# Reshaping a nanobody against a MerR-like protein

The target is a MerR-like DNA binding protein from Chitinophagaceae, possibly a single domain of it. Its site is a helical surface mixing hydrophobic and charged side chains.

Target sequence: MPAELITVSEYCIHYHTDRAFIDALEQNGLITLTLVEEERFIPYDQLEELEWYSRLHRDLELNLEGIDVVRNLLQKIKSMQDHIRELEARLTQLRY

Starting nanobody: EVQLVESGGGLVQAGGSLRLSCVASGITNNKNFAAWYRQPPGNERDWVATILLDGLFYADSVKGRFTVSRDNAKNTLYLQMNSLEPEDTATYYCWDMLERIWGQGTLVTVSS

Co-folded model of the target and the binder:
Amino acid sequence: MPAELITVSEYCIHYHTDRAFIDALEQNGLITLTLVEEERFIPYDQLEELEWYSRLHRDLELNLEGIDVVRNLLQKIKSMQDHIRELEARLTQLRY
Amino acid sequence: EVQLVESGGGLVQAGGSLRLSCVASGITNNKNFAAWYRQPPGNERDWVATILLDGLFYADSVKGRFTVSRDNAKNTLYLQMNSLEPEDTATYYCWDMLERIWGQGTLVTVSS
Repeated sequence: MPAELITVSEYCIHYHTDRAFIDALEQNGLITLTLVEEERFIPYDQLEELEWYSRLHRDLELNLEGIDVVRNLLQKIKSMQDHIRELEARLTQLRY
Repeated sequence: EVQLVESGGGLVQAGGSLRLSCVASGITNNKNFAAWYRQPPGNERDWVATILLDGLFYADSVKGRFTVSRDNAKNTLYLQMNSLEPEDTATYYCWDMLERIWGQGTLVTVSS
């Protein structure tokens, strides 16, 4: 079974992704790469996040600053939605 | 838990139209933060359209032919597909951006 890692080079070739984009994401703290024997690897638990950033970059033409802004705003919206779910559950209890 | 169910796929002649639906179960905001993707047979999943609040974004290959809309009361997204071409043949998926979940897909086959 492939390990829990994939090299940056393999990822870029397989997914036709610019290495400079991966490097920029790491430099700005959006992903964390693992260094093994002077080669940089993408941990499998980072792949979902990387795919998400790639969609924002490729599909919506966002630069890194835009990706960071959108990521933070969506996280806050998700938190607010979770809070609304909690409040609605409490209201349902009160109706009884 | 949130689940997404796509429907409305089928066989259609080139030049025809279909409307796909994506219905979310549970409390979700997928009507405002979602995307449509498609996977042609034997190929990677391709981006079709994204909804980000009032922003609607389309891949060049579908721009002018496909339209995304929503019905807030029904928690449903729609993909109206017009002027269908054989190249549009694919399994179509909706994706919830906040919950980061996919539906199971609905197959669209466009025959020439």

Numbering runs sequentially along each chain, without an antibody scheme. All structures and outcomes here come from computation, not experiment. Each step changes the best binder so far, the parent sequence, and is compared with it.

## Thr50Leu + Leu52Trp + Trp95Arg

What do bulkier CDR2 residues and a charge in CDR3 do? Predicted binding is far weaker. No reliable pose emerges, but Trp95 originally packs against target Trp52 and Arg55, where an arginine might meet repulsion.

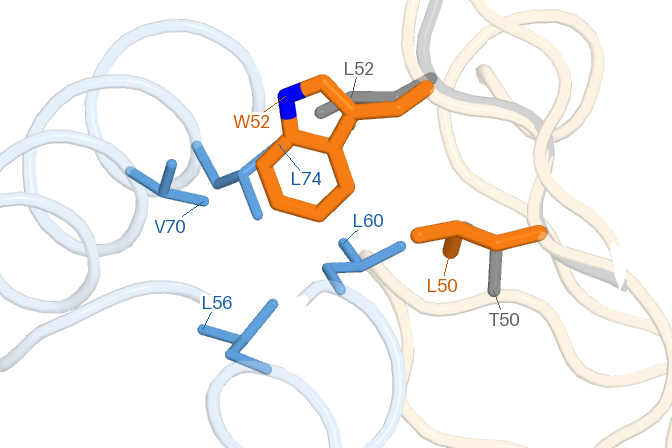
Leu52Trp and Thr50Leu, overlaid on the parent's pose near target Leu56, Leu60, Val70 and Leu74, with old side chains gray, new ones orange and target residues blue. Throughout, dashed lines are the polar contacts of just the one model drawn; the text follows the consensus of the predictions, so the two can differ.

## Asn29Thr + Glu99Asn + Arg100Leu

And if CDR3 gives up charges while Asn29 becomes threonine? The variant is predicted to bind more weakly, and its placement is uncertain. Glu99's salt bridges to target Lys78 and Arg85, and Arg100's to target Glu49, are impossible with neutral replacements.

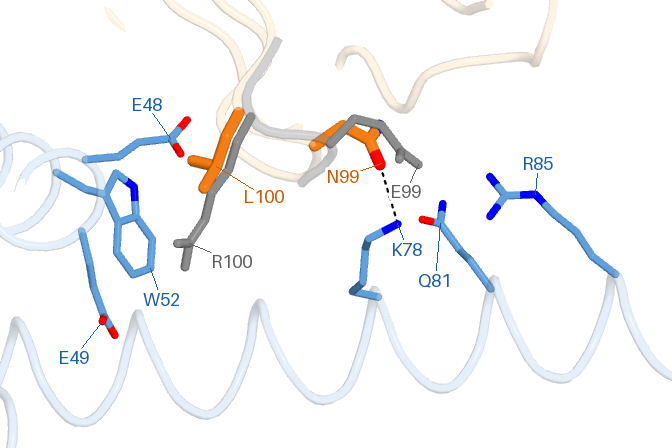
Arg100Leu and Glu99Asn beside target Glu49, Trp52, Lys78 and Arg85.

## Ile27Leu + Phe57Ile + Leu98His

How do substitutions across all the CDRs fare? They are predicted to destabilize the complex greatly, leaving no trustworthy pose. In the parent, Ile27 meets target Arg85, Phe57 meets target Leu60, and Leu98 meets target Leu74 and Ile77. Their contributions cannot be separated here.

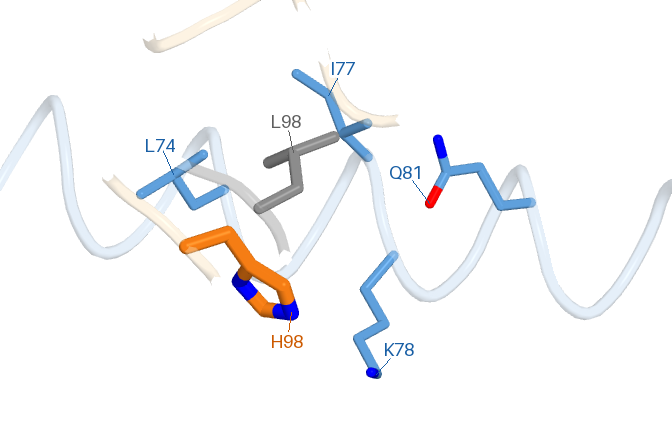
Leu98His near target Leu74, Ile77 and Lys78.

## Ile27Tyr + Phe57Glu + Met97Arg

Can these hydrophobic positions take more polar residues? Predicted binding is weaker, with the pose unresolved. Charges replace Phe57, beside target Leu60, and Met97, against target Trp52 and Leu74; burying them is probably costly.

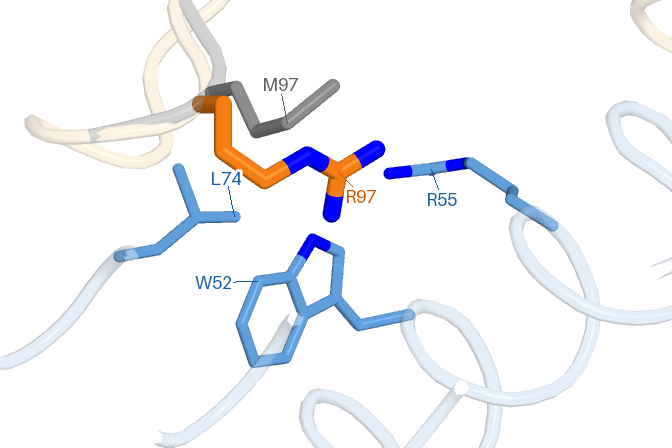
Met97Arg, overlaid on the parent's pose near target Trp52, Arg55 and Leu74.

## Leu98His

What does this CDR3 change do alone? It is predicted to destabilize the complex. There is no dependable pose, but polar histidine seems a poorer partner than leucine for target Leu74 and Ile77.

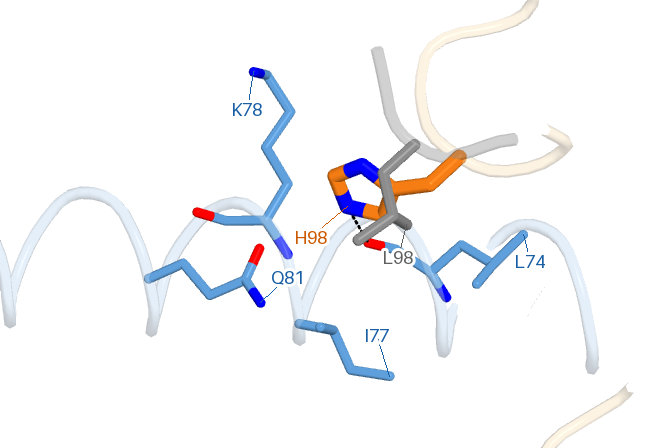
Leu98His beside target Leu74, Ile77 and Gln81.

## Leu52Phe + Phe57Ser + Glu99Asn

Suppose CDR2's ring moves from position 57 to 52 and Glu99 turns neutral? The binder is predicted to bind more weakly and cannot be placed confidently. Leu52 has no steady contact to lose, so the missing Phe57 ring and Glu99 charge are likelier causes.

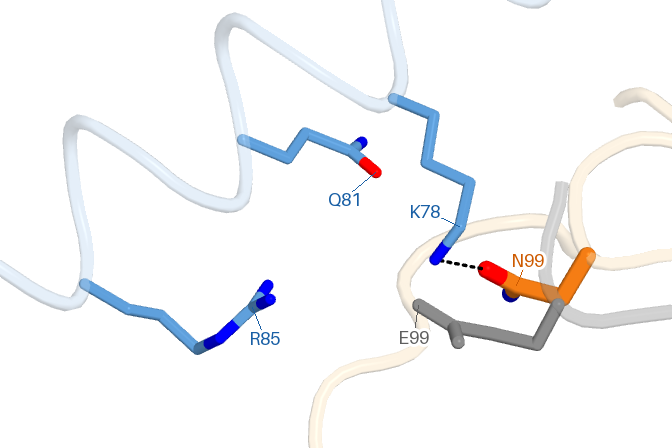
Glu99Asn near target Lys78, Gln81 and Arg85.

## Asn29Phe + Phe33Arg + Glu99Lys

What follows from rebuilding CDR1 and reversing Glu99's charge? Predicted binding is much weaker. No convincing pose results, though arginine would face the target's hydrophobic Leu74 and Ile77, and lysine its positive Lys78 and Arg85. Either could be unfavorable.

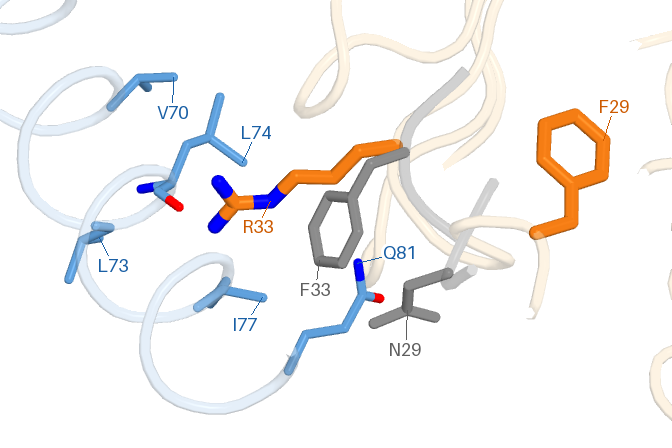
Phe33Arg and Asn29Phe, overlaid on the parent's pose near target Leu74, Ile77 and Gln81.

## Thr28Tyr

Does a ring here in CDR1 matter? Predicted binding is essentially unchanged. Threonine only grazes target Gln81 and Arg85, whereas tyrosine packs against that arginine, so an added contact need not bring a gain.

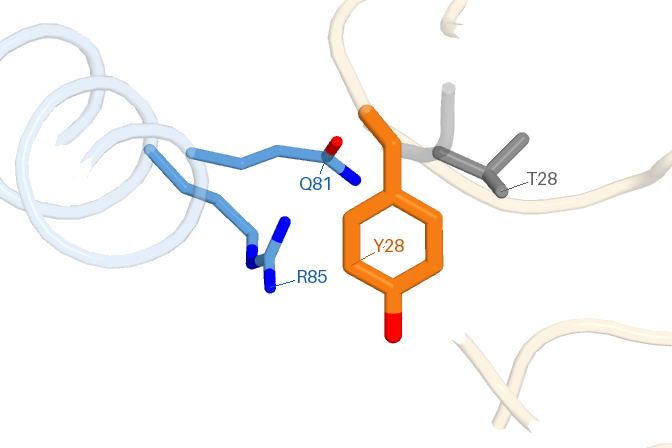
Thr28Tyr beside target Gln81 and Arg85.

## Ile27Tyr + Thr50Leu + Leu52Ile

What about tyrosine in CDR1 with aliphatic swaps in CDR2? Predicted binding stays about level. Tyr27 keeps packing against target Arg85 but loses the backbone hydrogen bond, and Leu50 still meets target Leu60. Framework Glu44 gains a salt bridge to target Arg58 while Glu99 loses its bridge to target Arg85, so gains and losses may cancel.

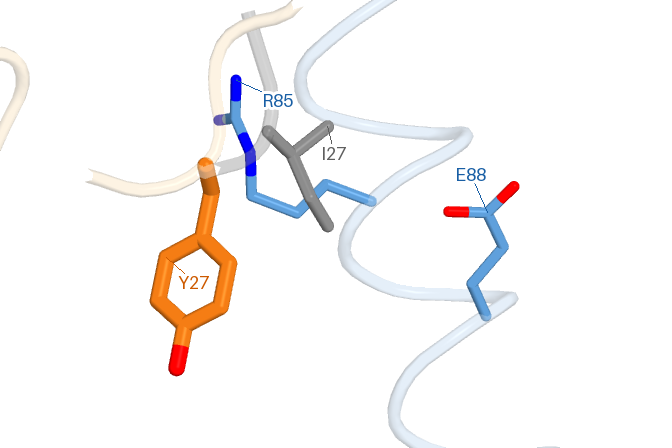
Ile27Tyr near target Arg85 and Glu88.

## Thr50Ile + Met97Leu + Leu98Val

How does a set of branched hydrophobic residues fare? The complex is predicted to be about as stable. Ile50 reaches target Asp59 and Leu60, Leu97 only brushes target Trp52 and Leu74, and Val98 packs against target Ile77 and Lys78. Staying nonpolar may make these swaps tolerable. The starting nanobody remains the parent sequence.

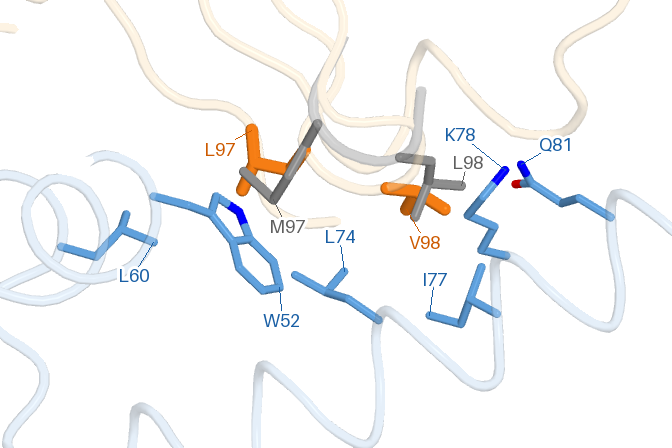
Leu98Val and Met97Leu near target Trp52, Leu74, Ile77 and Lys78.

## Lys31Leu + Phe33Pro + Leu52Phe

What if CDR1 loses a charge and takes a proline while CDR2 gains a ring? This variant is predicted to bind more tightly and becomes the parent sequence. Phe52 reaches target Val70, where leucine had no steady partner. Pro33 keeps target Leu74 but gives up Ile77, and position 31 still makes no steady contact.

Nearby, Asn32 gains a hydrogen bond to target Gln81, while Met97 gains one to target Trp52 through the backbone and packs against target Leu56. The fit may be better overall, but no individual change can claim the credit.

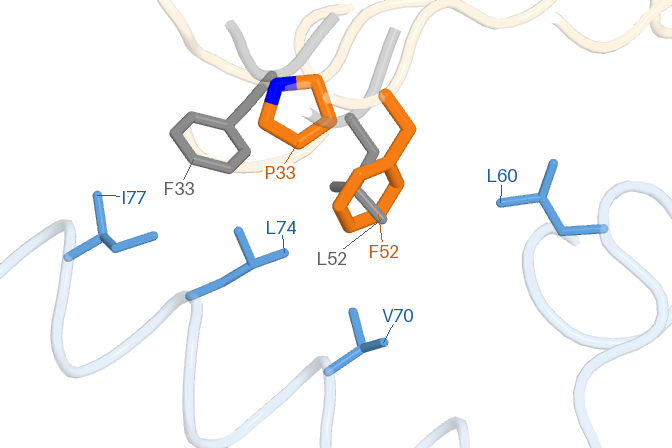
Phe33Pro and Leu52Phe near target Val70, Leu74 and Ile77.

## Leu98Asn

Will a small amide serve in this CDR3 position? Predicted binding is weaker. Leu98 now packs against target Ile77 and Lys78, whereas asparagine only skims target Leu74, and Asn32 loses its bond to target Gln81. The spot appears to prefer a hydrocarbon side chain.

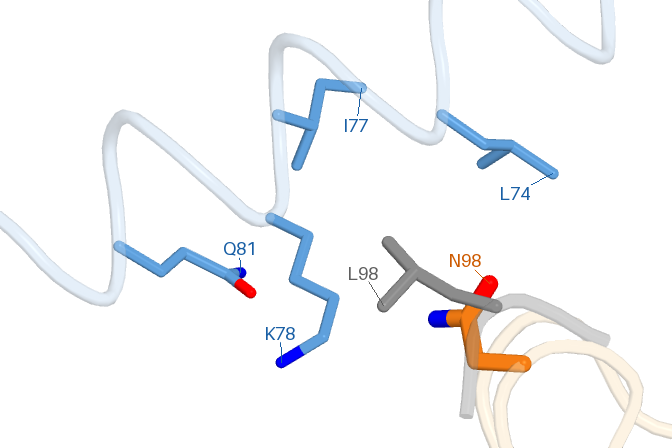
Leu98Asn near target Leu74, Ile77 and Lys78.

## Phe52Leu + Phe57Leu + Trp95Phe

What happens when these aromatic residues shrink? The changes are predicted to destabilize the complex. Leu52 loses target Val70, Leu57 scarcely reaches target Leu60, and Phe95 keeps target Trp52 but not Arg55. Met97 also loses contacts, suggesting looser packing throughout.

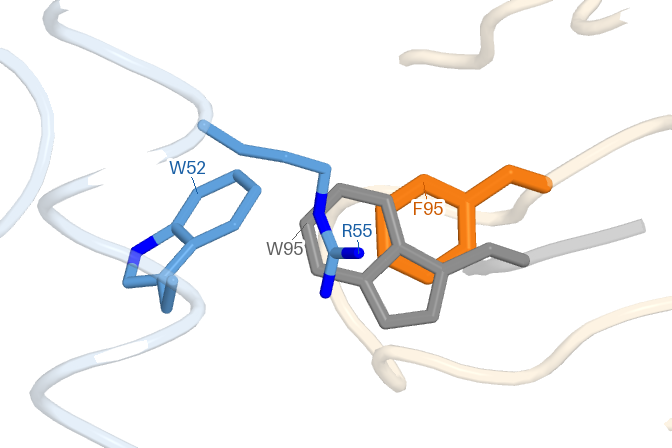
Trp95Phe beside target Trp52 and Arg55.

## Leu98His

How does histidine behave in the current parent sequence? It is again predicted to bind more weakly. It packs against target Leu74 as well as Ile77 and Lys78, yet Asn32's bond to target Gln81 disappears. As with asparagine, polarity may matter more than the extent of contact.

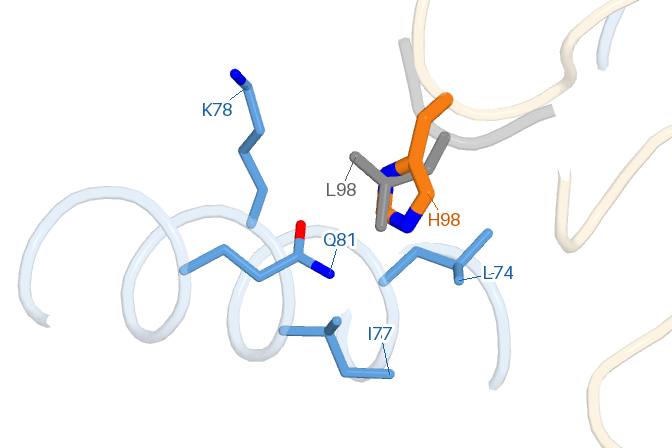
Leu98His against target Leu74, Ile77 and Lys78.

## Glu99Phe

Can a ring stand in for this CDR3 acid? Predicted binding is far weaker. Phenylalanine still packs against target Lys78 but cannot form glutamate's salt bridge, and Leu98 slips off target Ile77. This isolated change is the clearest sign that the charge matters.

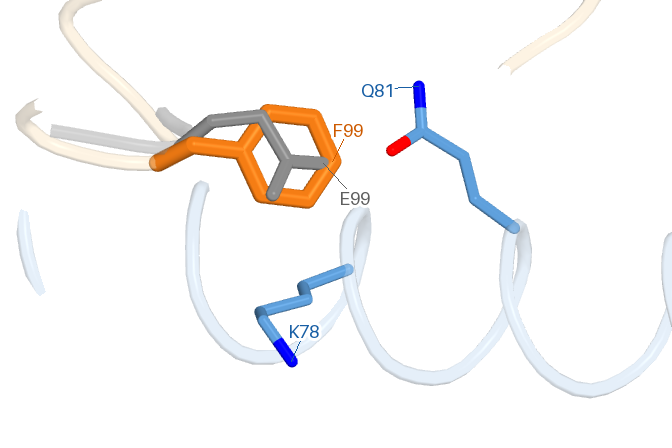
Glu99Phe beside target Lys78 and Gln81.

## Phe57Leu + Trp95Leu + Glu99Val

What do smaller aliphatic residues do at these positions? The variant is predicted to bind more weakly. Leu57 and Leu95 only graze target Leu60 and Trp52, respectively, and Val99 has no steady partner. Lost packing and the lost bridge to target Lys78 probably both contribute.

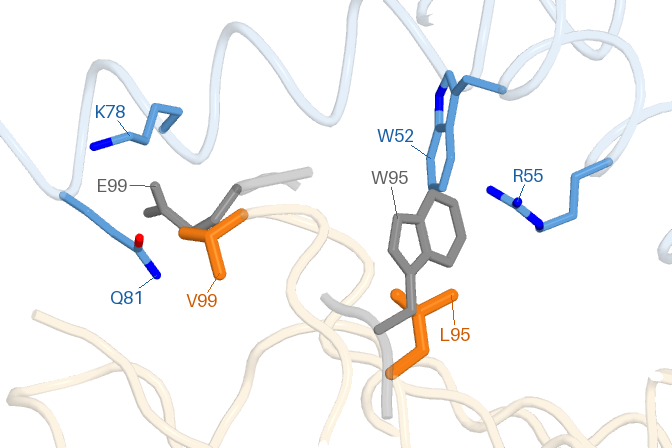
Trp95Leu and Glu99Val near target Trp52, Arg55 and Lys78.

## Gly55Lys

What does a long, charged side chain do in place of a CDR2 glycine? It is predicted to stabilize the complex greatly, and the variant becomes the parent sequence. Glycine has no steady contact and lysine merely brushes target Leu60, so its own contacts do not explain the gain.

The whole pose shifts, however. Framework Tyr37 leaves target Arg55 and Asp59 for Glu48, framework Trp47 moves from target Asp59 to Glu51, and Pro33 now packs against target Trp52. The benefit may come from this reseating.

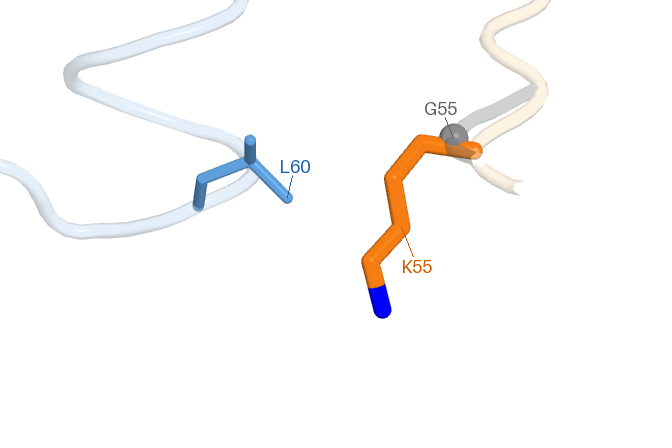
Gly55Lys near target Leu60, with the old binder overlaid on the new pose.

## Arg100Lys

Is one positive residue as good as another in CDR3? Predicted binding hardly differs, and the parent sequence stays. Arginine forms a salt bridge with target Glu49 and a hydrogen bond to the backbone of target Asp45, while lysine only approaches Glu49. Those bonds seem dispensable, at least while the charge remains.

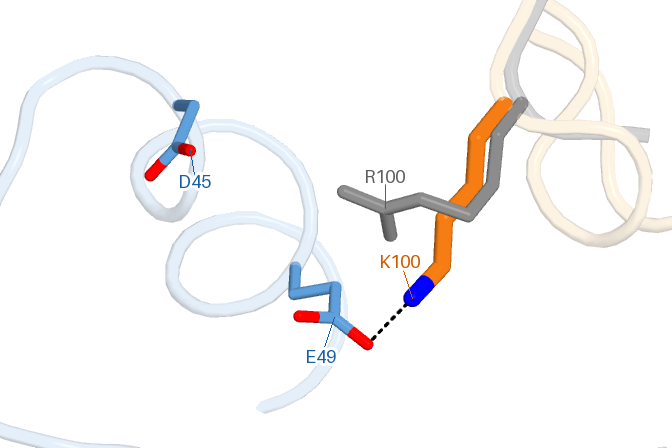
Arg100Lys near target Asp45 and Glu49.

## Phe57Thr + Leu98Met + Glu99Ser

What about small hydroxyl residues together with a methionine? Predicted binding is much weaker, and no reliable pose remains. In the parent, Phe57 packs against target Arg55, Asp59 and Leu60, Leu98 meets target Leu74 and Lys78, and Glu99 bridges target Lys78 and Arg85. Losing the ring and the acid plausibly explains the drop.

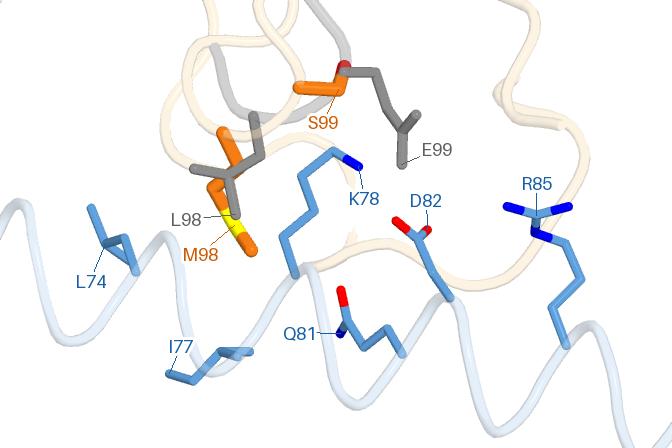
Leu98Met and Glu99Ser near target Leu74, Lys78 and Arg85.

## What this target wants

The best design carries Lys31Leu + Phe33Pro + Leu52Phe + Gly55Lys. It is predicted to bind far more tightly than the start, with a confidently modelled interface.

Final nanobody: EVQLVESGGGLVQAGGSLRLSCVASGITNNLNPAAWYRQPPGNERDWVATIFLDKLFYADSVKGRFTVSRDNAKNTLYLQMNSLEPEDTATYYCWDMLERIWGQGTLVTVSS

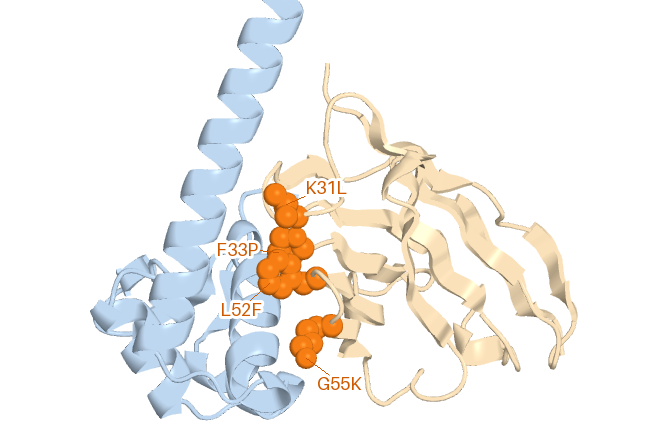
The final complex, with the target pale blue, the binder pale orange and the changed side chains as orange spheres.

The predictions favor nonpolar cover over the target's Trp52, Leu74 and Ile77, supplied by binder Leu31, Pro33, Phe52, Met97 and Leu98. Position 98 suits leucine, or valine in one combination, and fares worse with histidine or asparagine. Beside this patch, they favor Glu99 facing the target's Lys78 and Arg85: every variant lacking that acid has weaker predicted binding.

They also favor keeping the large rings of Phe57 and Trp95, although these are only ever replaced alongside other changes. Lysine at binder position 55 is preferred to glycine, apparently through the pose, and position 100 accepts arginine or lysine near target Glu49. The things to avoid are polar or charged residues against the hydrophobic patch, shrinking those rings together, and giving up the negative charge at position 99.